Designing a minibinder against the protease Prp

Our target is the ribosomal processing cysteine protease Prp, from the Terrabacteria group: MIKVKLTKNNNYYKRIIITGHANYDDFGKDIVCAAVSSTVITSVNSCLTIDNESISYEDKNGLDIKVLKDDEVTTKIINVMITNLYELEKAYPKNIKIKEENNE

We start from this 85-residue minibinder: SKEDRDEFIIFFLKFLLKVVLAALKIKEKKDKDDGDDDDDDEPKEKFLEKVAEFKSPLRSFSKKNNDLFALFNEALEDILKAAIR

Every structure I describe, and every gain, loss or tie, is computed rather than measured.

The first candidate puts glutamate in place of Ala23 and aspartate in place of Ala75. The model suggests that these mutations leave affinity far lower than before. Ala23, on the binder's first helix, only grazes Prp's Ile31, while Ala75, on the third, rests against Prp's Thr42. Afterwards, no reliable complex emerges. Burying a carboxylate where a methyl group fits may be costly at either site.

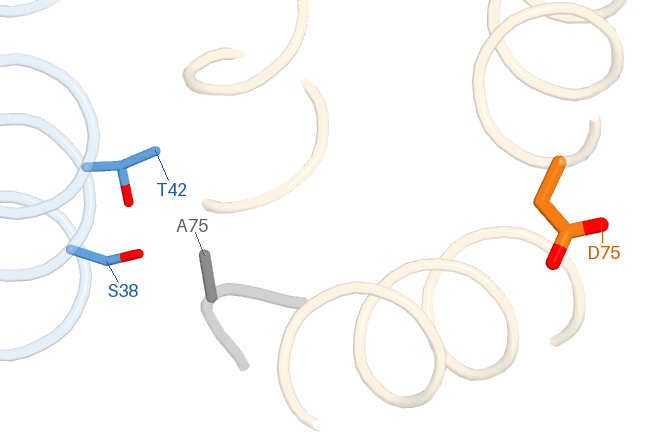
Aspartate in place of Ala75, laid onto the earlier pose, with the old side chain gray, the new one orange and Prp's Ser38 and Thr42 blue. These views use one predicted model apiece and draw its polar contacts as dashes; only those that persist from model to model count as bonds in the text.

Next come proline in place of Leu17 and glutamate in place of Lys27. My guess, from the prediction, is that they weaken binding severely. Leu17 lies against Prp's Asn84, Glu87 and Leu88, and Lys27 forms a salt bridge with Prp's Asp25. The mutant cannot be placed with confidence. Proline could disrupt the first helix, and the reversed charge could repel that aspartate.

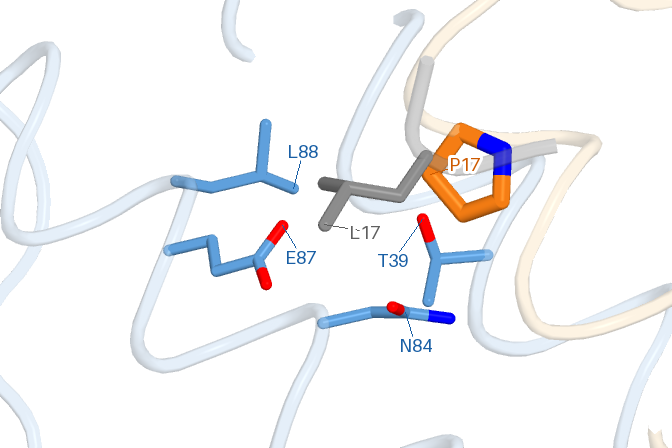
Proline in place of Leu17, beside Prp's Thr39, Asn84, Glu87 and Leu88.

What phenylalanine in place of Lys14 and leucine in place of Ala75 produce is much weaker predicted binding. The original residues touch Prp's Val80 and Thr42, respectively, and where their replacements would sit is uncertain. Adding hydrophobic surface is apparently no help in itself; I suspect there is little room at position 75.

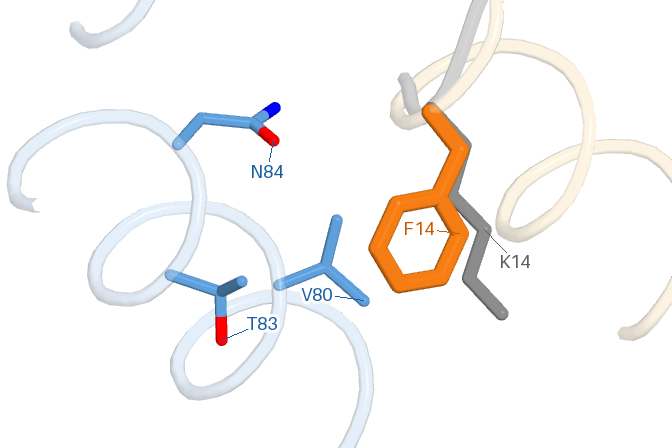
Phenylalanine in place of Lys14, near Prp's Val80, Thr83 and Asn84.

Now take serine in place of Ile10 and isoleucine in place of Leu21: probably far looser than the incumbent, our best design so far, says the model. Ile10 nestles among Prp's Lys76, Ile77 and Val80, whereas Leu21 only brushes Prp's Leu88 and Ala91. With no trustworthy structure for the mutant, I can only suggest that small, polar serine leaves the first patch uncovered.

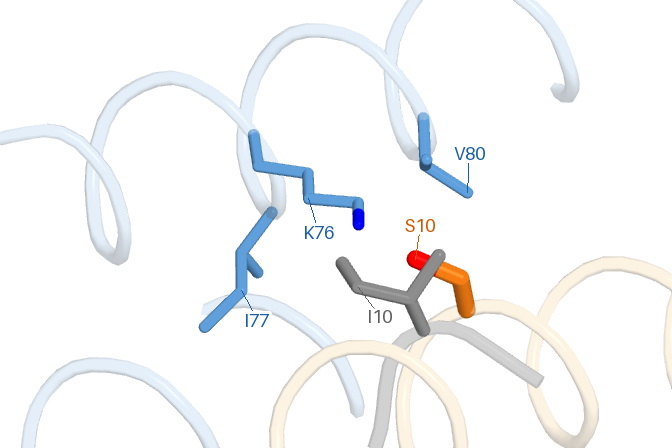
Serine in place of Ile10, facing Prp's Lys76, Ile77 and Val80.

When introduced together, valine in place of Leu16 and glutamine in place of Glu28 are predicted to impair binding greatly. Leu16 meets Prp's Thr42, and Glu28, in the loop after the first helix, hydrogen-bonds to Prp's Tyr92. The model settles on no convincing arrangement. Valine's shorter reach and poorer fit in helices might matter, but the contacts do not explain so large a drop.

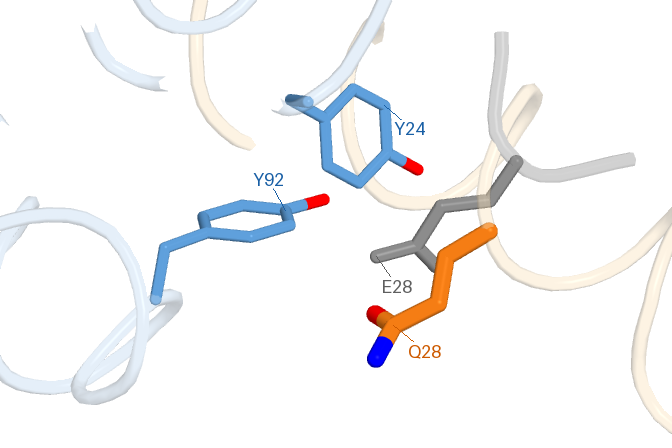
Glutamine in place of Glu28, with Prp's Tyr24 and Tyr92.

The next change, lysine in place of Leu24 and glutamine in place of Leu71, hurts predicted binding. Leu24 covers a hydrophobic patch of Prp made of Ile31, Val32 and Tyr92. Lysine keeps the tyrosine and hydrogen-bonds to the backbone of Prp's Ala91, but abandons the other two. On the third helix, Gln71 hydrogen-bonds to Prp's Asn45 and loses the target's Thr42. The new bonds seem not to repay the lost packing.

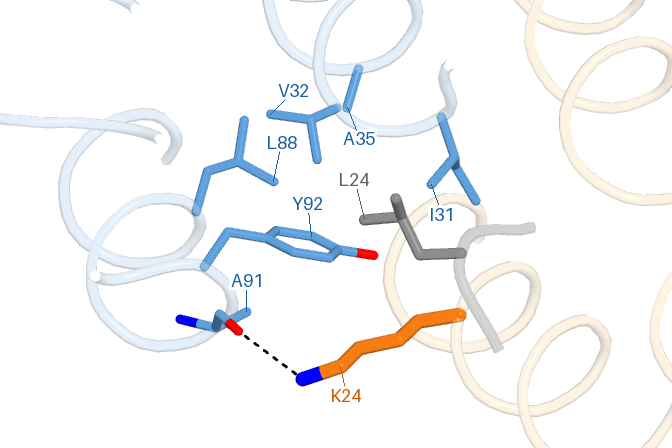
Lysine in place of Leu24, among Prp's Ile31, Val32, Ala91 and Tyr92.

The model suggests that glutamine in place of Leu13, with isoleucine in place of Leu71, leaves affinity higher than before. Leu13, midway along the first helix, presses against Prp's Thr42, Ser43 and Ile77. Glutamine hydrogen-bonds to that serine and to the backbone of that isoleucine, while packing against Prp's Ile77 and Val80. Ile71 keeps the leucine's partners, Prp's Thr42 and Asn45. Plausibly the amide satisfies polar groups that leucine merely covers, though the credit belongs to the pair. Both mutations go forward in a new incumbent.

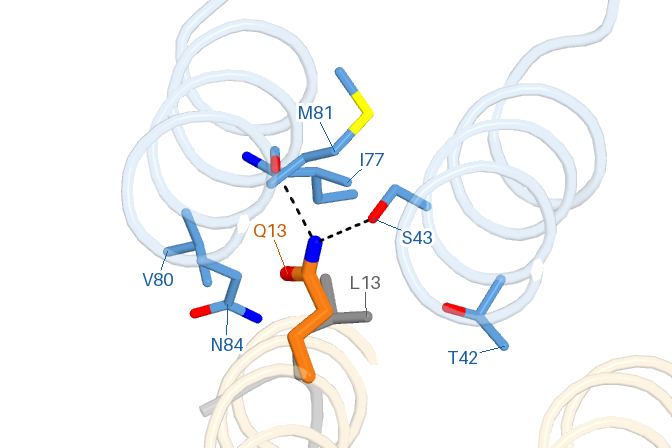
Glutamine in place of Leu13, surrounded by Prp's Thr42, Ser43, Ile77, Val80 and Asn84.

With leucine in place of Asp6 and alanine in place of Gln13, my guess from the modelling is weaker binding. Asp6 touches only Prp's Val73; leucine also reaches the target's Lys76 and Ile77, but the binder's Ile10 loses those same two. Alanine gives up glutamine's side-chain hydrogen bonds and packing, retaining only a backbone bond to Prp's Asn84. Either loss could matter.

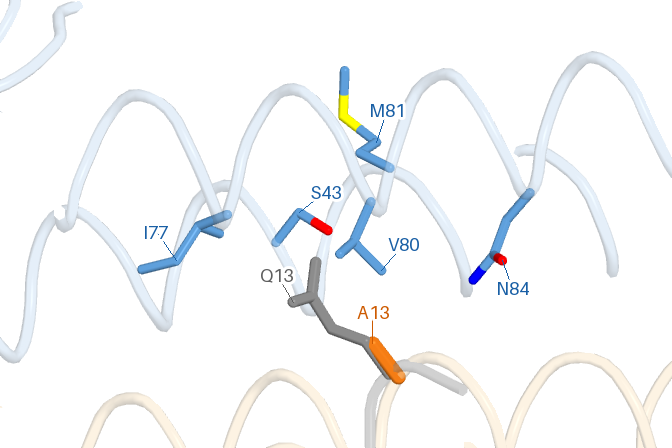
Alanine in place of Gln13, opposite Prp's Ser43, Ile77, Val80 and Asn84.

What isoleucine in place of Val20 and aspartate in place of Glu28 produce is essentially unaltered binding in the model. Isoleucine sits on Prp's Ala35 just as valine does. Aspartate preserves the hydrogen bond to Prp's Tyr92 and adds one to Prp's Tyr24, perhaps worth little in a loop where water competes. We keep the incumbent.

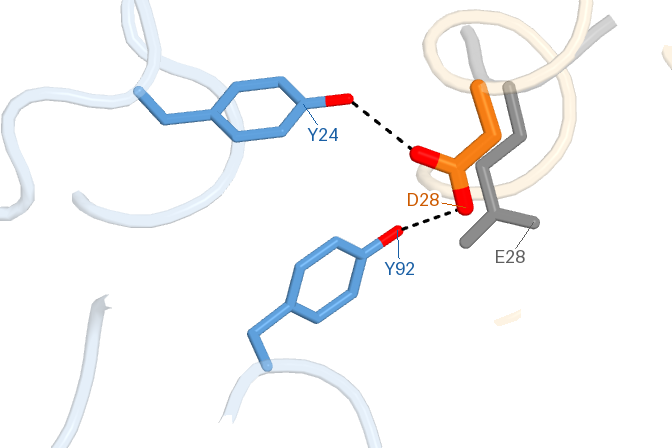
Aspartate in place of Glu28, near Prp's Tyr24 and Tyr92.

Consider lysine in place of Arg5 and leucine in place of Ala23: predicted to be looser than the incumbent. Arg5, early in the first helix, leans on Prp's Ile50, while lysine here finds no lasting partner. Ala23 fits against Prp's Ile31, which the larger leucine hardly touches, so that spot may prefer something small.

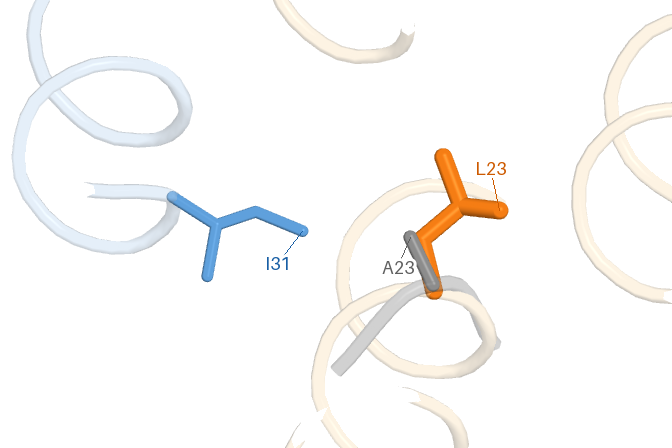
Leucine in place of Ala23, beside Prp's Ile31.

When introduced into this binder, tryptophan in place of Arg5 and tyrosine in place of Gln13 sharply impair computed binding. No dependable pose remains to compare with arginine's contact on Prp's Ile50 or glutamine's bonds to Prp's Ser43 and Ile77. Tyrosine can hydrogen-bond too, but its ring may be too large for this site.

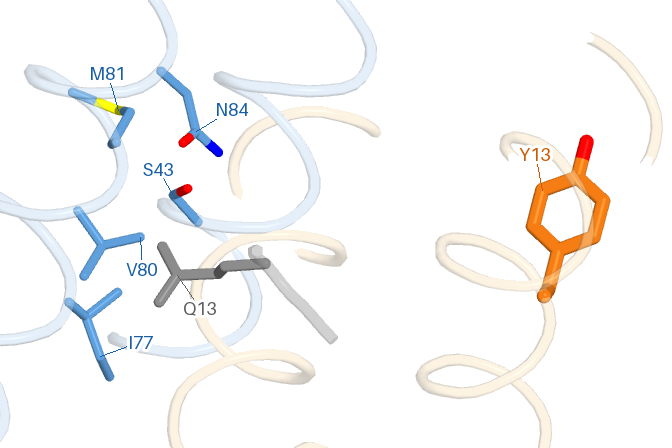
Tyrosine in place of Gln13, laid onto the earlier pose, with Prp's Ser43, Ile77, Val80 and Met81.

The change to lysine in place of Arg5 and glutamate in place of Ser60 is roughly neutral for predicted binding. This time lysine holds on to Prp's Ile50, and position 60, on the second helix, makes no stable contact with the target either way. Lysine thus looks tolerable, which turns suspicion toward Leu23 in the earlier pairing. Neither mutation is kept.

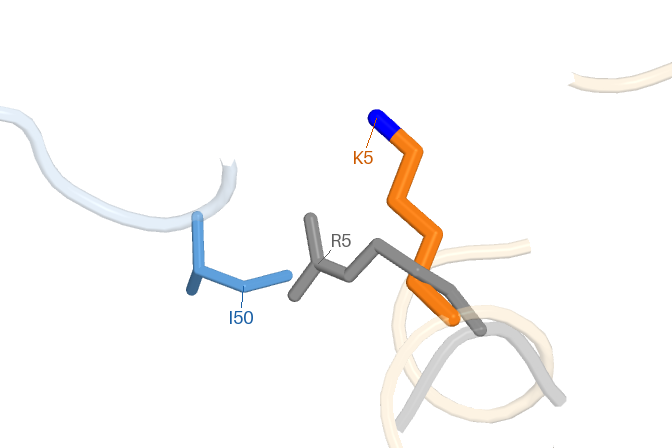
Lysine in place of Arg5, next to Prp's Ile50.

The model suggests that asparagine in place of Arg5 and glutamine in place of Ala75 leave affinity much lower. Asparagine lets go of Prp's Ile50. Where the incumbent's Ala75 touches Prp's Ser38, glutamine spreads onto the target's Ile41 and Thr42 as well, and the binder's Ile71 loses that threonine. Crowding would fit all three larger residues tried at position 75, although each comes with a second mutation.

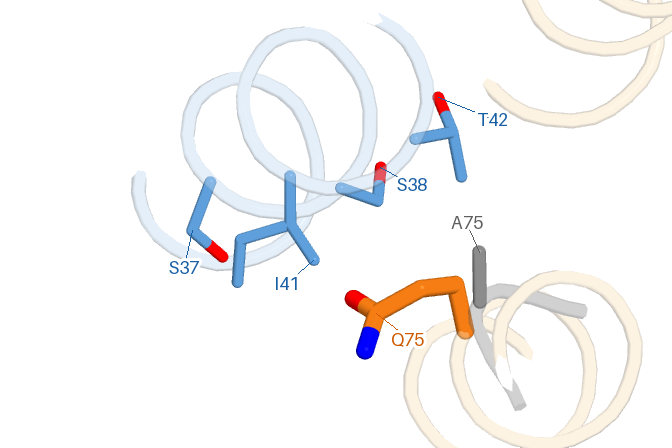
Glutamine in place of Ala75, against Prp's Ser37, Ser38, Ile41 and Thr42.

For tyrosine in place of Leu16 and asparagine in place of Leu68, my guess, following the computation, is greatly weakened binding. Leu16 contacts Prp's Ser38 and Thr42, and Leu68, on the third helix, contacts Prp's Ser46 and Thr49. The mutant's placement is unresolved. Despite its hydroxyl groups, this target helix may be better served here by leucine's shape than by polar partners.

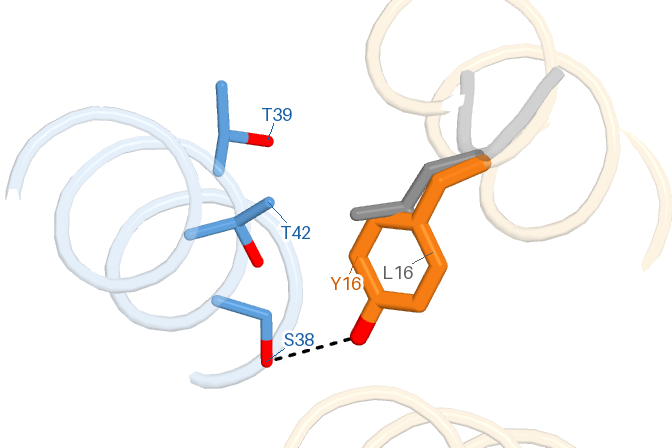
Tyrosine in place of Leu16, alongside Prp's Ser38, Thr39 and Thr42.

What valine in place of Lys14 and glutamate in place of Leu17 produce is far weaker modelled binding, with no credible complex to inspect. Valine may fail to reproduce lysine's reach to Prp's Val80. Glutamate would bring a negative charge to leucine's seat beside Prp's acidic Glu87 and oily Leu88, presumably a poor match for both.

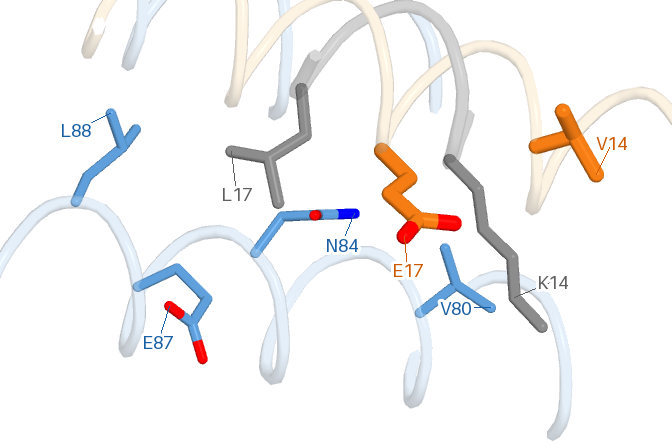
Glutamate in place of Leu17 and valine in place of Lys14, with Prp's Val80, Asn84, Glu87 and Leu88.

Now phenylalanine in place of Leu17 and valine in place of Ala82: expected to be tighter than the incumbent. The ring lies against the same target residues as leucine, Asn84, Glu87 and Leu88, perhaps covering them more fully. Near the end of the third helix, alanine touches only Prp's Ile31, while valine adds Prp's Lys29 and Ala34. Gln13 loses its backbone bond to Prp's Asn84, but fuller packing at either site may outweigh that. Both mutations are carried forward.

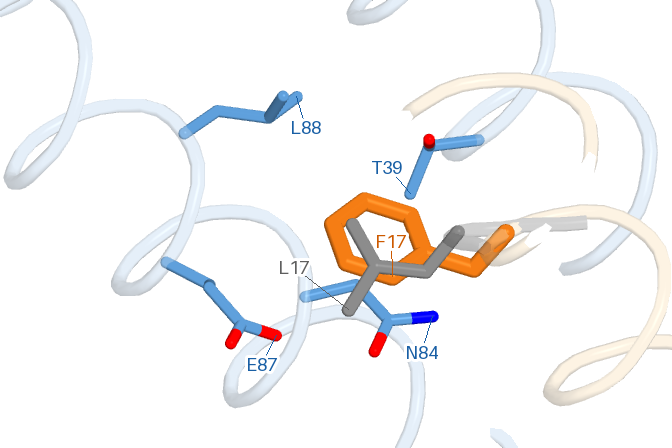
Phenylalanine in place of Leu17, facing Prp's Thr39, Asn84, Glu87 and Leu88.

When introduced into that incumbent, leucine in place of Asp6 and alanine in place of Lys27 impair predicted binding. Once again Leu6 reaches Prp's Lys76 and Ile77 as the binder's Ile10 loses them, suggesting that the two compete for one surface. Alanine still touches Prp's Ile31, but the backbone hydrogen bond from position 27 to Prp's Tyr24 disappears. I cannot separate the two effects.

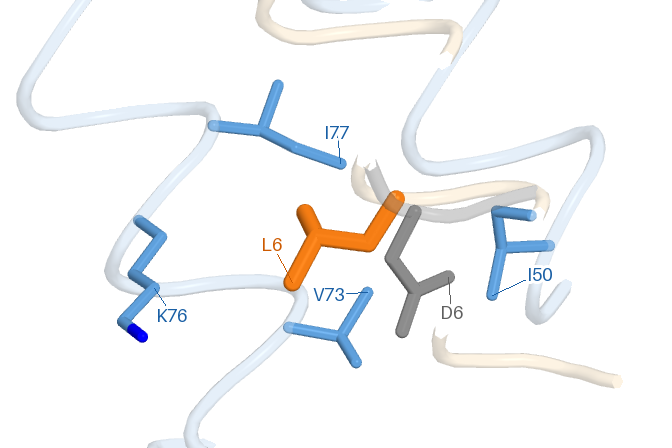
Leucine in place of Asp6, near Prp's Ile50, Val73, Lys76 and Ile77.

The best design overall carries Gln13, Phe17, Ile71 and Val82, and is predicted to bind far better than the starting one: SKEDRDEFIIFFQKFLFKVVLAALKIKEKKDKDDGDDDDDDEPKEKFLEKVAEFKSPLRSFSKKNNDLFAIFNEALEDILKVAIR

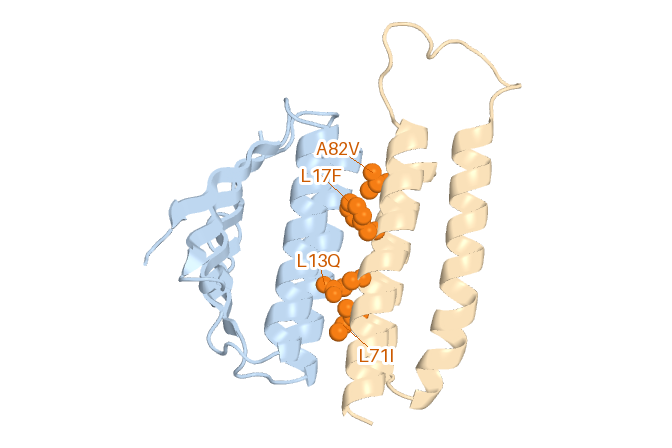
The whole final complex, with Prp pale blue, the binder pale orange and the side chains that differ from the start as orange spheres.

So what does Prp want from a binder? Remembering that every mutation comes paired, the predictions favor a largely hydrophobic face built from the first and third helices. On the first, Ile9 and Ile10 cover the region around Prp's Ile77, Leu16 meets Prp's Thr42, a large nonpolar residue at 17 lies against Prp's Leu88, and Leu24 covers Prp's Ile31 and Val32. Within that face they favor glutamine at 13, where it can both pack and hydrogen-bond. On the third helix they favor nonpolar side chains at 68, 71, 72 and 79, with valine at 82.

They also favor keeping positions 23 and 75 small. They argue against proline or an acid at 17, lysine at 24, serine at 10, a tiny or aromatic residue at 13, and a leucine at 6 that takes over contacts its neighbor already makes.